# Fitting a nanobody to the helices and strands of RelE

How can a binder cover exposed hydrophobic side chains while also satisfying the charged ones beside them? That is the problem posed by this site on RelE, the mRNA-degrading toxin of the bacterial RelBE toxin-antitoxin system. Its helices and strands mix leucine, isoleucine and phenylalanine with lysine, glutamate and polar amides.

Target sequence: MSFEIIAIDEFQKELKKLLKKYPSLKEEIFQLGNSLMENPKQGKPIGKDCYKIRLQIKSKGKGKSSGGRIITHVFFSGQTVFLLTIYDKSEKENISEVRINELLKKLKI

Starting nanobody sequence: QLQLVESGGGLVQAGGSMRLSCAASRNFFLDSKGWHRQAPGKQRELVAKIKGRDIDYADSVKGRFTISRDNTKNTVYLQMNSLKVEDTAVYYCAAFMLSEGFDYWGQGTQVTVSS

This is the structural model for those sequences.
Amino acid sequence: MSFEIIAIDEFQKELKKLLKKYPSLKEEIFQLGNSLMENPKQGKPIGKDCYKIRLQIKSKGKGKSSGGRIITHVFFSGQTVFLLTIYDKSEKENISEVRINELLKKLKI
Amino acid sequence: QLQLVESGGGLVQAGGSMRLSCAASRNFFLDSKGWHRQAPGKQRELVAKIKGRDIDYADSVKGRFTISRDNTKNTVYLQMNSLKVEDTAVYYCAAFMLSEGFDYWGQGTQVTVSS
């Protein structure tokens, strides 16, 4: 059973910022998207059908790797995985439950 | 490198229907993608665009054309109903990478609507 992948505006905005620092992240996102279409419940469950997925982030092959995080929401009845946000753990910041709720409200499902 | 290949064009009578397909060489779920057209002697114009859940149509096609996608087949579609002679044009599939600044275009497919 294949799921559709939809990146919401917040995810796209944050991804655009990270791609300037970590160009290889693009390929990681393409491969994750393919994997999520077949296996939508990846990563650590964090409630409300949301998951936290860890990604390896490498600068242009010269620096040390960093920890990337993607927050997803799986909308099972619509067979859709929403990519809510992405962040670099080394530059920020836990993502709060309040922020996740704000992002979920934007889905209007 | 993203390649786009259109199919489905041809000749159709006014009032008829036609579906265009655009196959991409890789998944493009992050891309804004859709359809433009260029009639003889006119500038290329946006027809329909889809990005995530957001869909945008030119006023001239609203209610008659429907854009859709199948990310598992890396394909975007344009269903064209109630076709008019004014819809005659070369239709181009296009995609725009959010972070790369690249525009990718297919070669185009001719749609001719006869009265």

All structures and outcomes here are computed rather than measured, with each effect judged by comparing how modelled interfaces score. Residues are numbered sequentially along each chain, without an antibody numbering scheme. Every replacement is made in the nanobody, whose binding loops are CDR1, CDR2 and CDR3. Each trial is compared with the working design, the best variant up to that point.

## Trial 1: S99V

What does S99V do in CDR3, where Ser99 rests against target Leu19?

Predicted binding is about the same, so serine stays. Val99 touches target Leu19 and Lys26, and binder Leu30 reaches target Phe11, but binder Met97 loses its contact with Lys26. The gains and the loss may cancel.

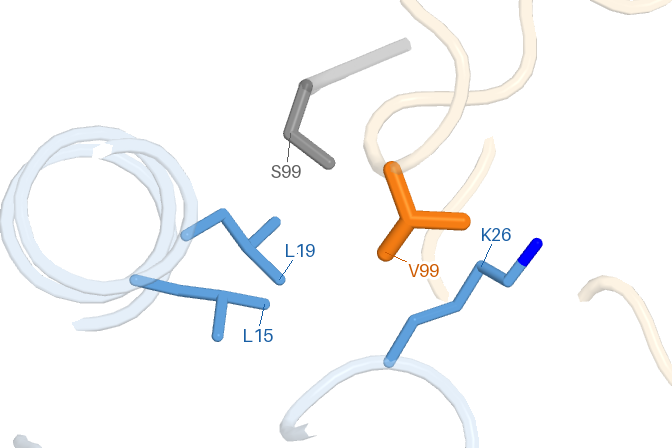
S99V near target Leu15, Leu19 and Lys26, with the old side chain gray, the new one orange and target residues blue. The close-ups each come from a single predicted structure, whose polar contacts are dashed; some don't hold up in repeat predictions, and the text doesn't count them.

## Trial 2: R53K/S99T

Arg53 in CDR2 lies against target Ile6 and Phe82, and Ser99 against Leu19. How does R53K/S99T fare?

The pair is inferior by the score and is dropped. Thr99 adds target Lys16, while Lys53 keeps Ile6 but loses Phe82. Arginine's flat guanidinium group may suit that aromatic ring better, although neither replacement is tested alone.

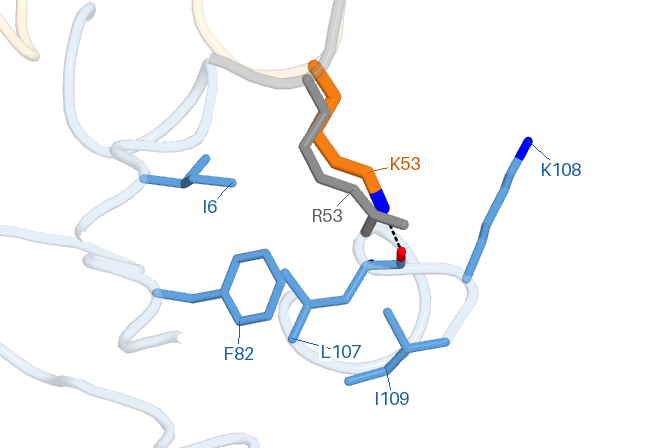
R53K with target Ile6, Phe82 and Leu107 to Ile109.

## Trial 3: M97D

Met97 in CDR3 leans on target Lys26 and Phe30. What follows from M97D?

Predicted binding is much weaker, and methionine stays. The variant cannot be placed reliably, so its contacts are unknown. In this setting, a short carboxylate may be unable to make up for methionine's nonpolar packing.

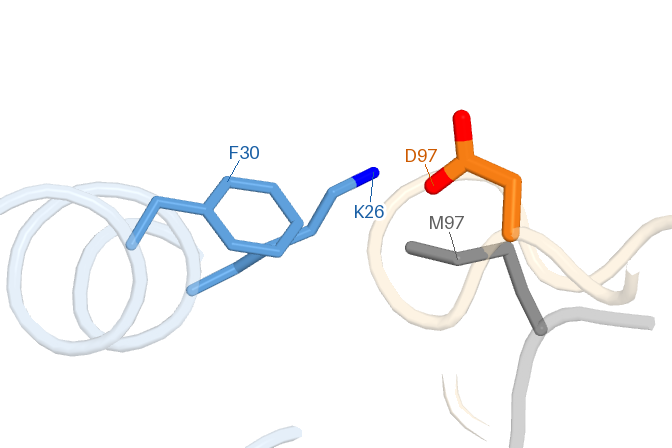
M97D overlaid on the earlier pose, beside target Lys26 and Phe30.

## Trial 4: G52L/L98I

Gly52 in CDR2 grazes target Ile6, while Leu98 in CDR3 contacts target Gln12 and Lys16. What is the effect of G52L/L98I?

The variant is inferior by the score and is set aside. Its pose is uncertain. Added bulk at 52 or branching next to the backbone at 98 could disturb the fit.

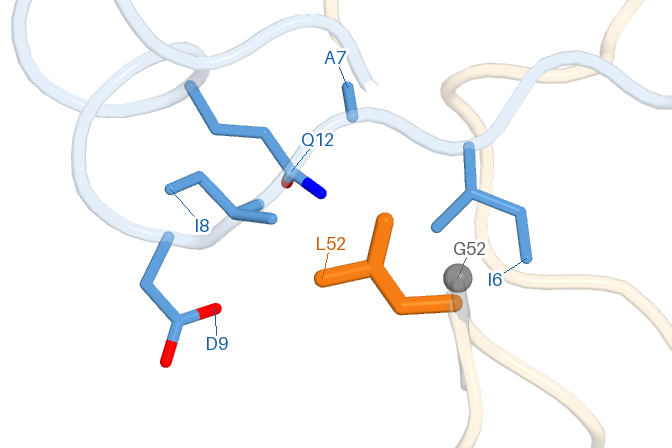
G52L with target Ile6 to Asp9 and Gln12.

## Trial 5: D54S/E100T

Asp54 in CDR2 sits near the like charge of target Asp9, and Glu100 in CDR3 forms a salt bridge with target Lys26. What happens when D54S/E100T removes both binder charges?

Predicted binding becomes far weaker, and both acids stay. No dependable pose emerges. Losing the salt bridge plausibly costs more than relieving the repulsion returns, but the two effects are not separated.

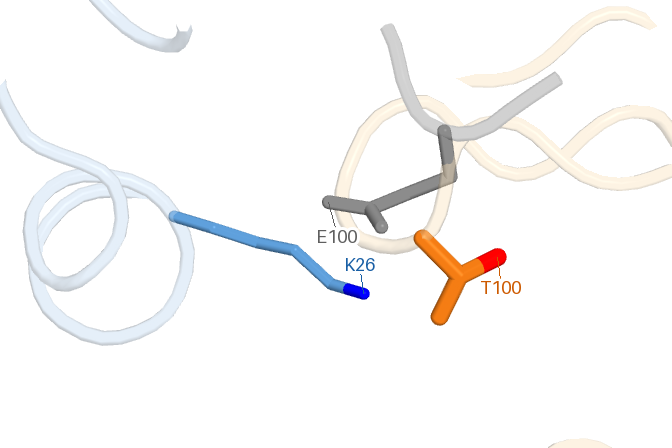
E100T overlaid on the earlier pose, beside target Lys26.

## Trial 6: N27V

Asn27 in CDR1 touches target Phe30 and hydrogen bonds to its backbone and to target Asn34. How does N27V compare?

It is inferior by the score, so asparagine remains. The model finds no settled arrangement. Valine's side chain cannot form those hydrogen bonds and may be too short to offer enough packing in exchange.

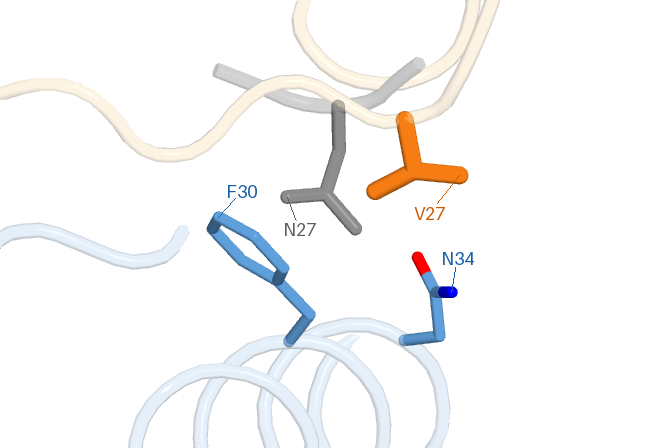
N27V overlaid on the earlier pose, beside target Phe30 and Asn34.

## Trial 7: F29T/E100D

Phe29 in CDR1 sits against target Ile5 and Gly33, and Glu100 pairs with target Lys26. What comes of shortening both with F29T/E100D?

Much weaker binding is predicted, and the pair is discarded. With no trustworthy pose, the cause is open. Threonine may leave the ring's space unfilled, and aspartate may keep the charge but lack the reach.

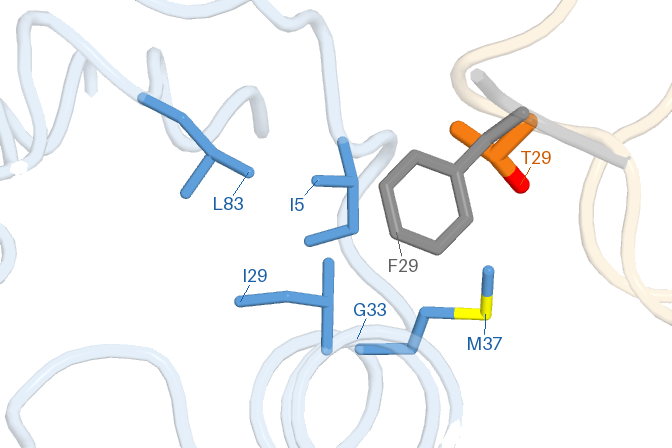
F29T overlaid on the earlier pose, among target Ile5, Ile29, Gly33, Met37 and Leu83.

## Trial 8: K51S/D103T

Lys51 in CDR2 hydrogen bonds to target Gln12, whereas Asp103 in CDR3 has no lasting target contact. Where does K51S/D103T rank?

By the score it is inferior to the working design, which stands. Ser51 still bonds to Gln12, and binder Leu30 and Asn71 gain contacts with target Phe11 and Glu4, respectively. These contacts do not explain the decline.

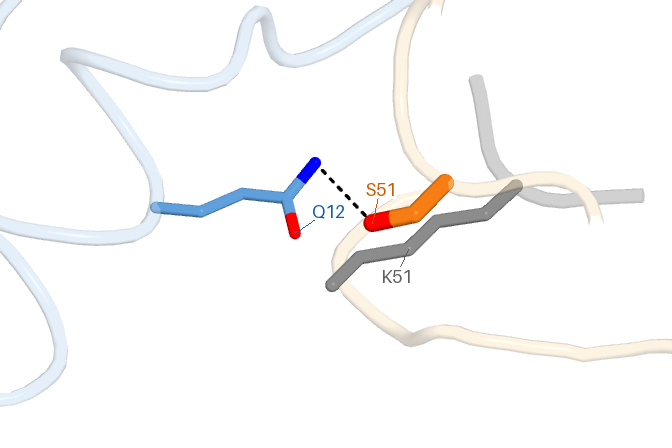
K51S beside target Gln12.

## Trial 9: D31Y/G52D

Asp31 in CDR1 has no regular partner on the target, and Gly52 only brushes target Ile6. What does D31Y/G52D do?

Predicted binding is much stronger, and this becomes the working design. Tyr31 lies against target Phe30 and hydrogen bonds to Lys26, while Asp52 contacts Ile6. Binder Phe29 and Leu30 also meet Phe30, and the Leu30 backbone bonds to target Gln12. Binder Lys51, Met97 and Ser99 each lose a contact.

Tyrosine seems well suited to an aromatic ring with a lysine beside it, but this trial alone cannot divide the credit.

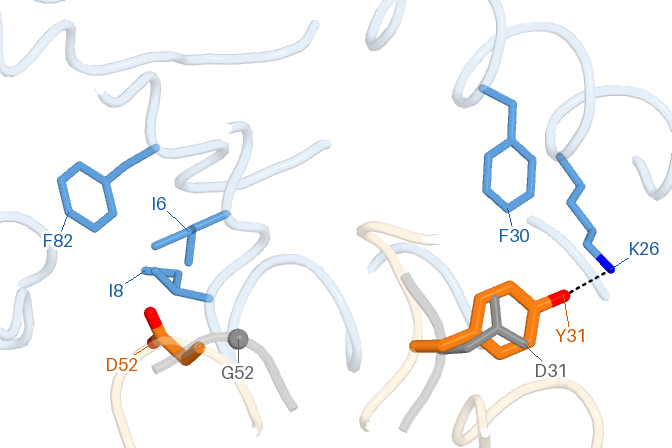
D31Y/G52D with target Ile6, Ile8, Lys26, Phe30 and Phe82.

## Trial 10: F29G/L98R

Phe29 now nestles among target Ile5, Ile29, Phe30, Gly33 and Leu83, and Leu98 touches target Lys16. How does F29G/L98R fare?

It is far inferior by the score and is not kept. No reliable pose is found. Glycine probably leaves a hydrophobic pocket empty, and arginine may be repelled by Lys16. Either could contribute.

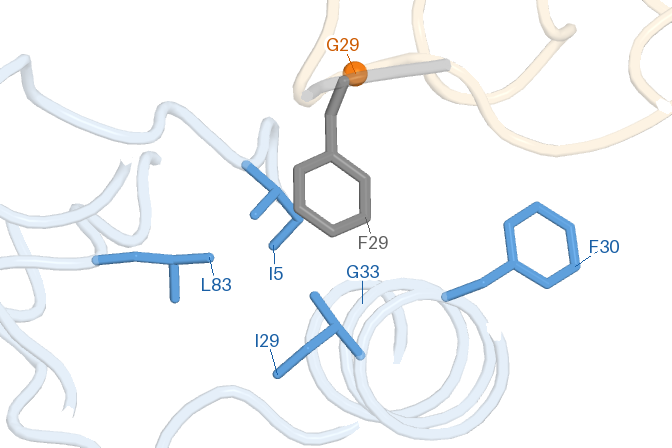
F29G among target Ile5, Ile29, Phe30, Gly33 and Leu83.

## Trial 11: Y31F

Tyr31 contacts target Phe30 and hydrogen bonds to Lys26. What happens when Y31F removes its hydroxyl?

Predicted binding is weaker, so tyrosine stays. Phe31 keeps the contact with Phe30 but loses the hydrogen bond. Because only the hydroxyl differs, it appears to add something in this design that the ring alone cannot.

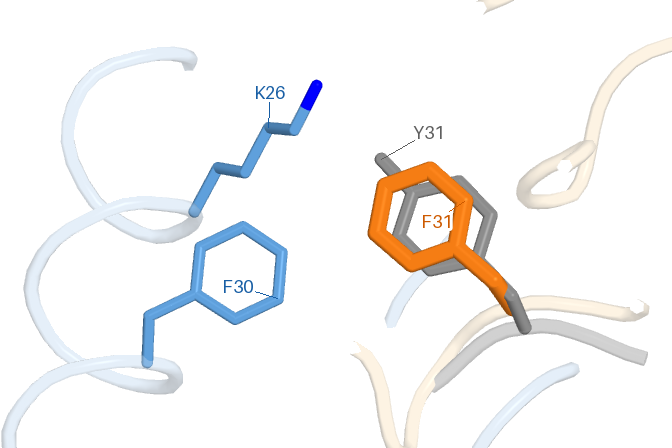
Y31F beside target Lys26 and Phe30.

## Trial 12: M97D/S99V

Met97 now only skims target Leu15, Leu19 and Lys26, and Ser99 rests on target Lys16. What is the effect of M97D/S99V?

The pair is superior by the score and is carried forward. Asp97 forms a salt bridge with target Lys26, and Val99 covers Gln12, Leu15 and Lys16. Binder Leu98 gains target Gln12 and binder Glu100 gains Leu19, while the Leu30 backbone bond is among the contacts lost.

In the starting design, M97D alone is very costly and S99V is neutral. The replacements of trial 9 may shift CDR3 so that methionine has little packing to lose, or these two may depend on each other.

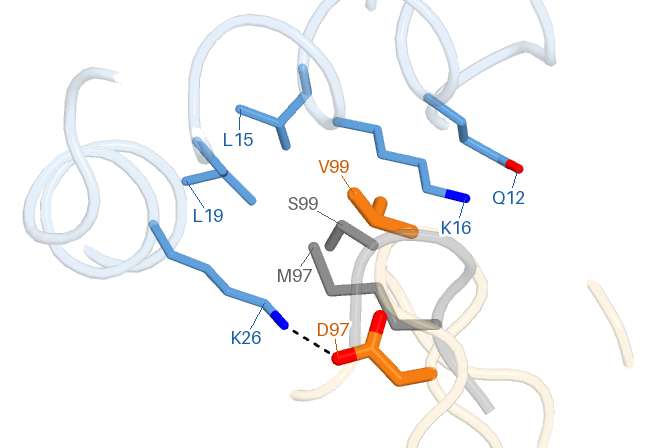
M97D/S99V with target Gln12, Leu15, Lys16, Leu19 and Lys26.

## Trial 13: D52G

Asp52 lies against target Ile6. What follows when D52G restores the starting residue?

Stronger binding is predicted, and glycine enters the working design. Gly52 hardly reaches Ile6, but binder Arg53 regains target Phe82. Framework Asn71 bonds to the backbone of target Phe3 and touches Glu4.

Glycine may let CDR2 settle while sparing a carboxylate a nonpolar neighbor. The result also suggests that Tyr31 drives the gain in trial 9.

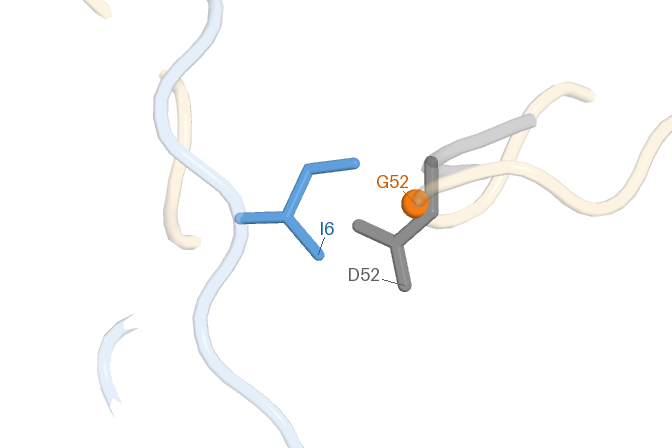
D52G beside target Ile6.

## Trial 14: Y31I/V99S

Tyr31 now rests on target Phe30 without its earlier hydrogen bond, and Val99 spans target Gln12, Leu15 and Lys16. How does Y31I/V99S compare?

Predicted binding is far weaker, and the working design stands. Ile31 makes no consistent contact, Ser99 touches only target Lys26, and binder Glu100 loses Leu19. Reduced packing at two parts of the helical surface is the likely cause, in unknown shares.

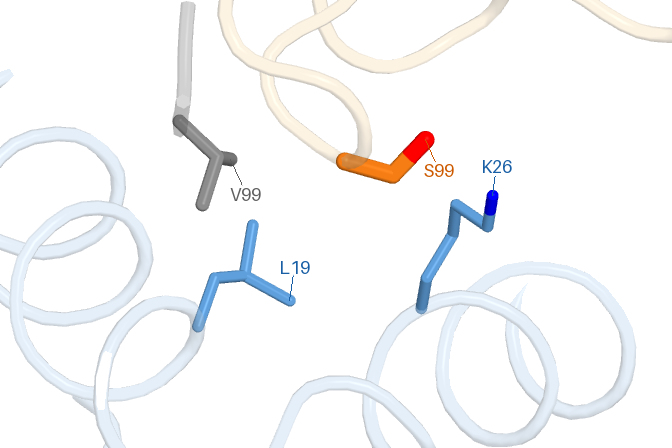
V99S with target Leu19 and Lys26, the old binder overlaid on the new pose.

## Trial 15: N27I/F102D

Asn27 hydrogen bonds to target Asn34 and the Phe30 backbone, while Phe102 in CDR3 has no stable target contact. What does N27I/F102D do?

The variant is about level by the score and is not adopted. Ile27 lies along target Phe30, Gly33, Asn34 and Met37, and Asp102 finds no partner. Isoleucine's broader packing may repay the lost hydrogen bonds where the smaller valine does not, though the background also differs from trial 6.

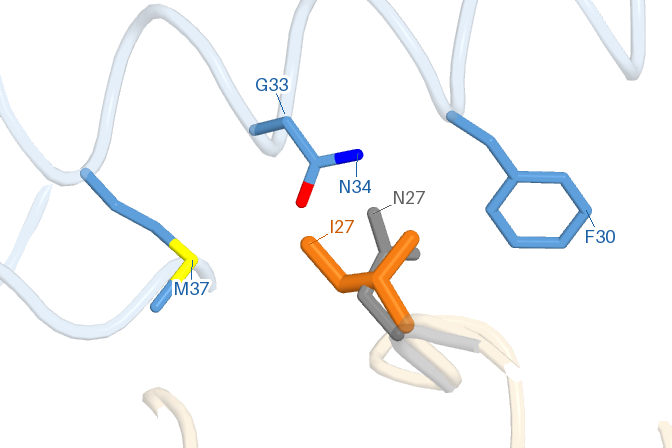
N27I with target Phe30, Gly33, Asn34 and Met37.

## Trial 16: R26N/V99Y

Arg26 in CDR1 forms a salt bridge with target Glu27 and touches Phe30, while Val99 covers target Gln12, Leu15 and Lys16. Where does R26N/V99Y rank?

Its predicted binding is weaker, so neither replacement is kept. Tyr99 hydrogen bonds to target Gln12 and contacts Leu15, Lys16 and Leu19. Asn26, however, loses hold of the target, and binder Asn27 loses its bond to the Phe30 backbone. The CDR1 losses may outweigh whatever tyrosine adds.

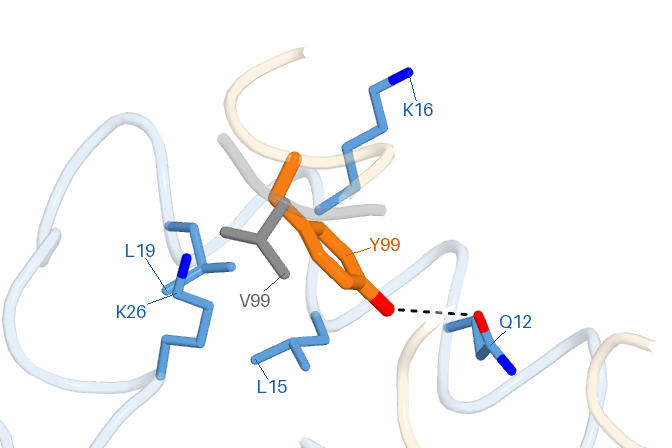
V99Y with target Gln12, Leu15, Lys16, Leu19 and Lys26, the old binder overlaid on the new pose.

## Trial 17: R53F/D97S

Arg53 contacts target Ile6 and Phe82, and Asp97 pairs with target Lys26. What comes of R53F/D97S?

The result is inferior by the score and is set aside. Phe53 keeps both contacts and adds target Thr80, but Ser97 has no lasting partner and binder Glu100 loses target Leu19. Extra packing on the strands may not cover the cost of the salt bridge.

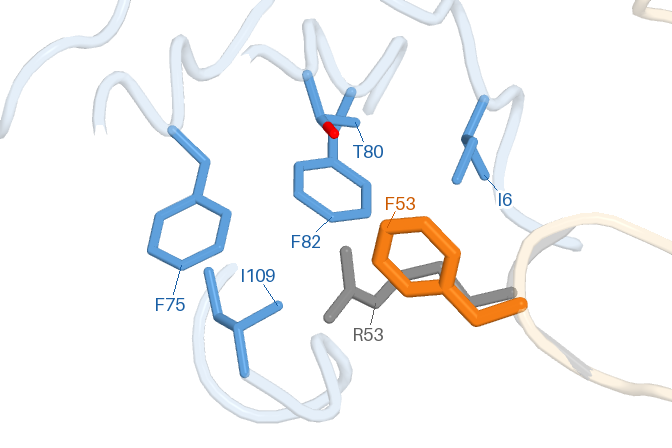
R53F with target Ile6, Phe75, Thr80, Phe82 and Ile109.

## What this target wants from a binder

The best design overall comes from trial 13. It differs from the start by D31Y/M97D/S99V, with much stronger predicted binding and a confidently modelled interface.

Final sequence: QLQLVESGGGLVQAGGSMRLSCAASRNFFLYSKGWHRQAPGKQRELVAKIKGRDIDYADSVKGRFTISRDNTKNTVYLQMNSLKVEDTAVYYCAAFDLVEGFDYWGQGTQVTVSS

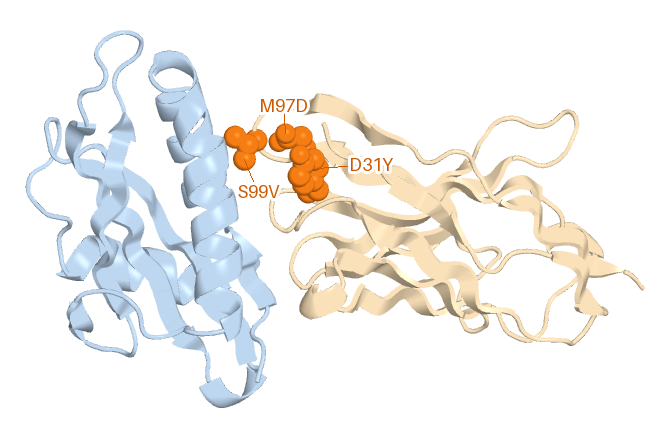
The final complex, with the target pale blue, the binder pale orange and the D31Y/M97D/S99V side chains as orange spheres.

The predictions favor aromatic side chains in CDR1 around target Phe30. Binder Phe29 fills a pocket between helix and strands, and tyrosine outranks phenylalanine at 31. Beside them, binder Arg26 pairs with target Glu27, and position 27 suits a hydrogen-bonding asparagine, with isoleucine a possible alternative.

In CDR3, they favor Asp97 and Glu100 around target Lys26, with nonpolar Leu98 and Val99 against the helix bearing target Gln12. The acid at 97 depends on context, since it is favored only alongside Tyr31 and Val99. Over the target's strands, the preferred binder residues are a compact Gly52, Arg53 against Ile6 and Phe82, and framework Arg69 and Asn71 at Glu4.

The computed rankings argue against shrinking binder Phe29 or Glu100, removing the ring at 31, adding a side chain at 52, or giving up the salt bridges to target Lys26 and Glu27. Most of these cautions rest on paired replacements, so the share of any one position remains an inference.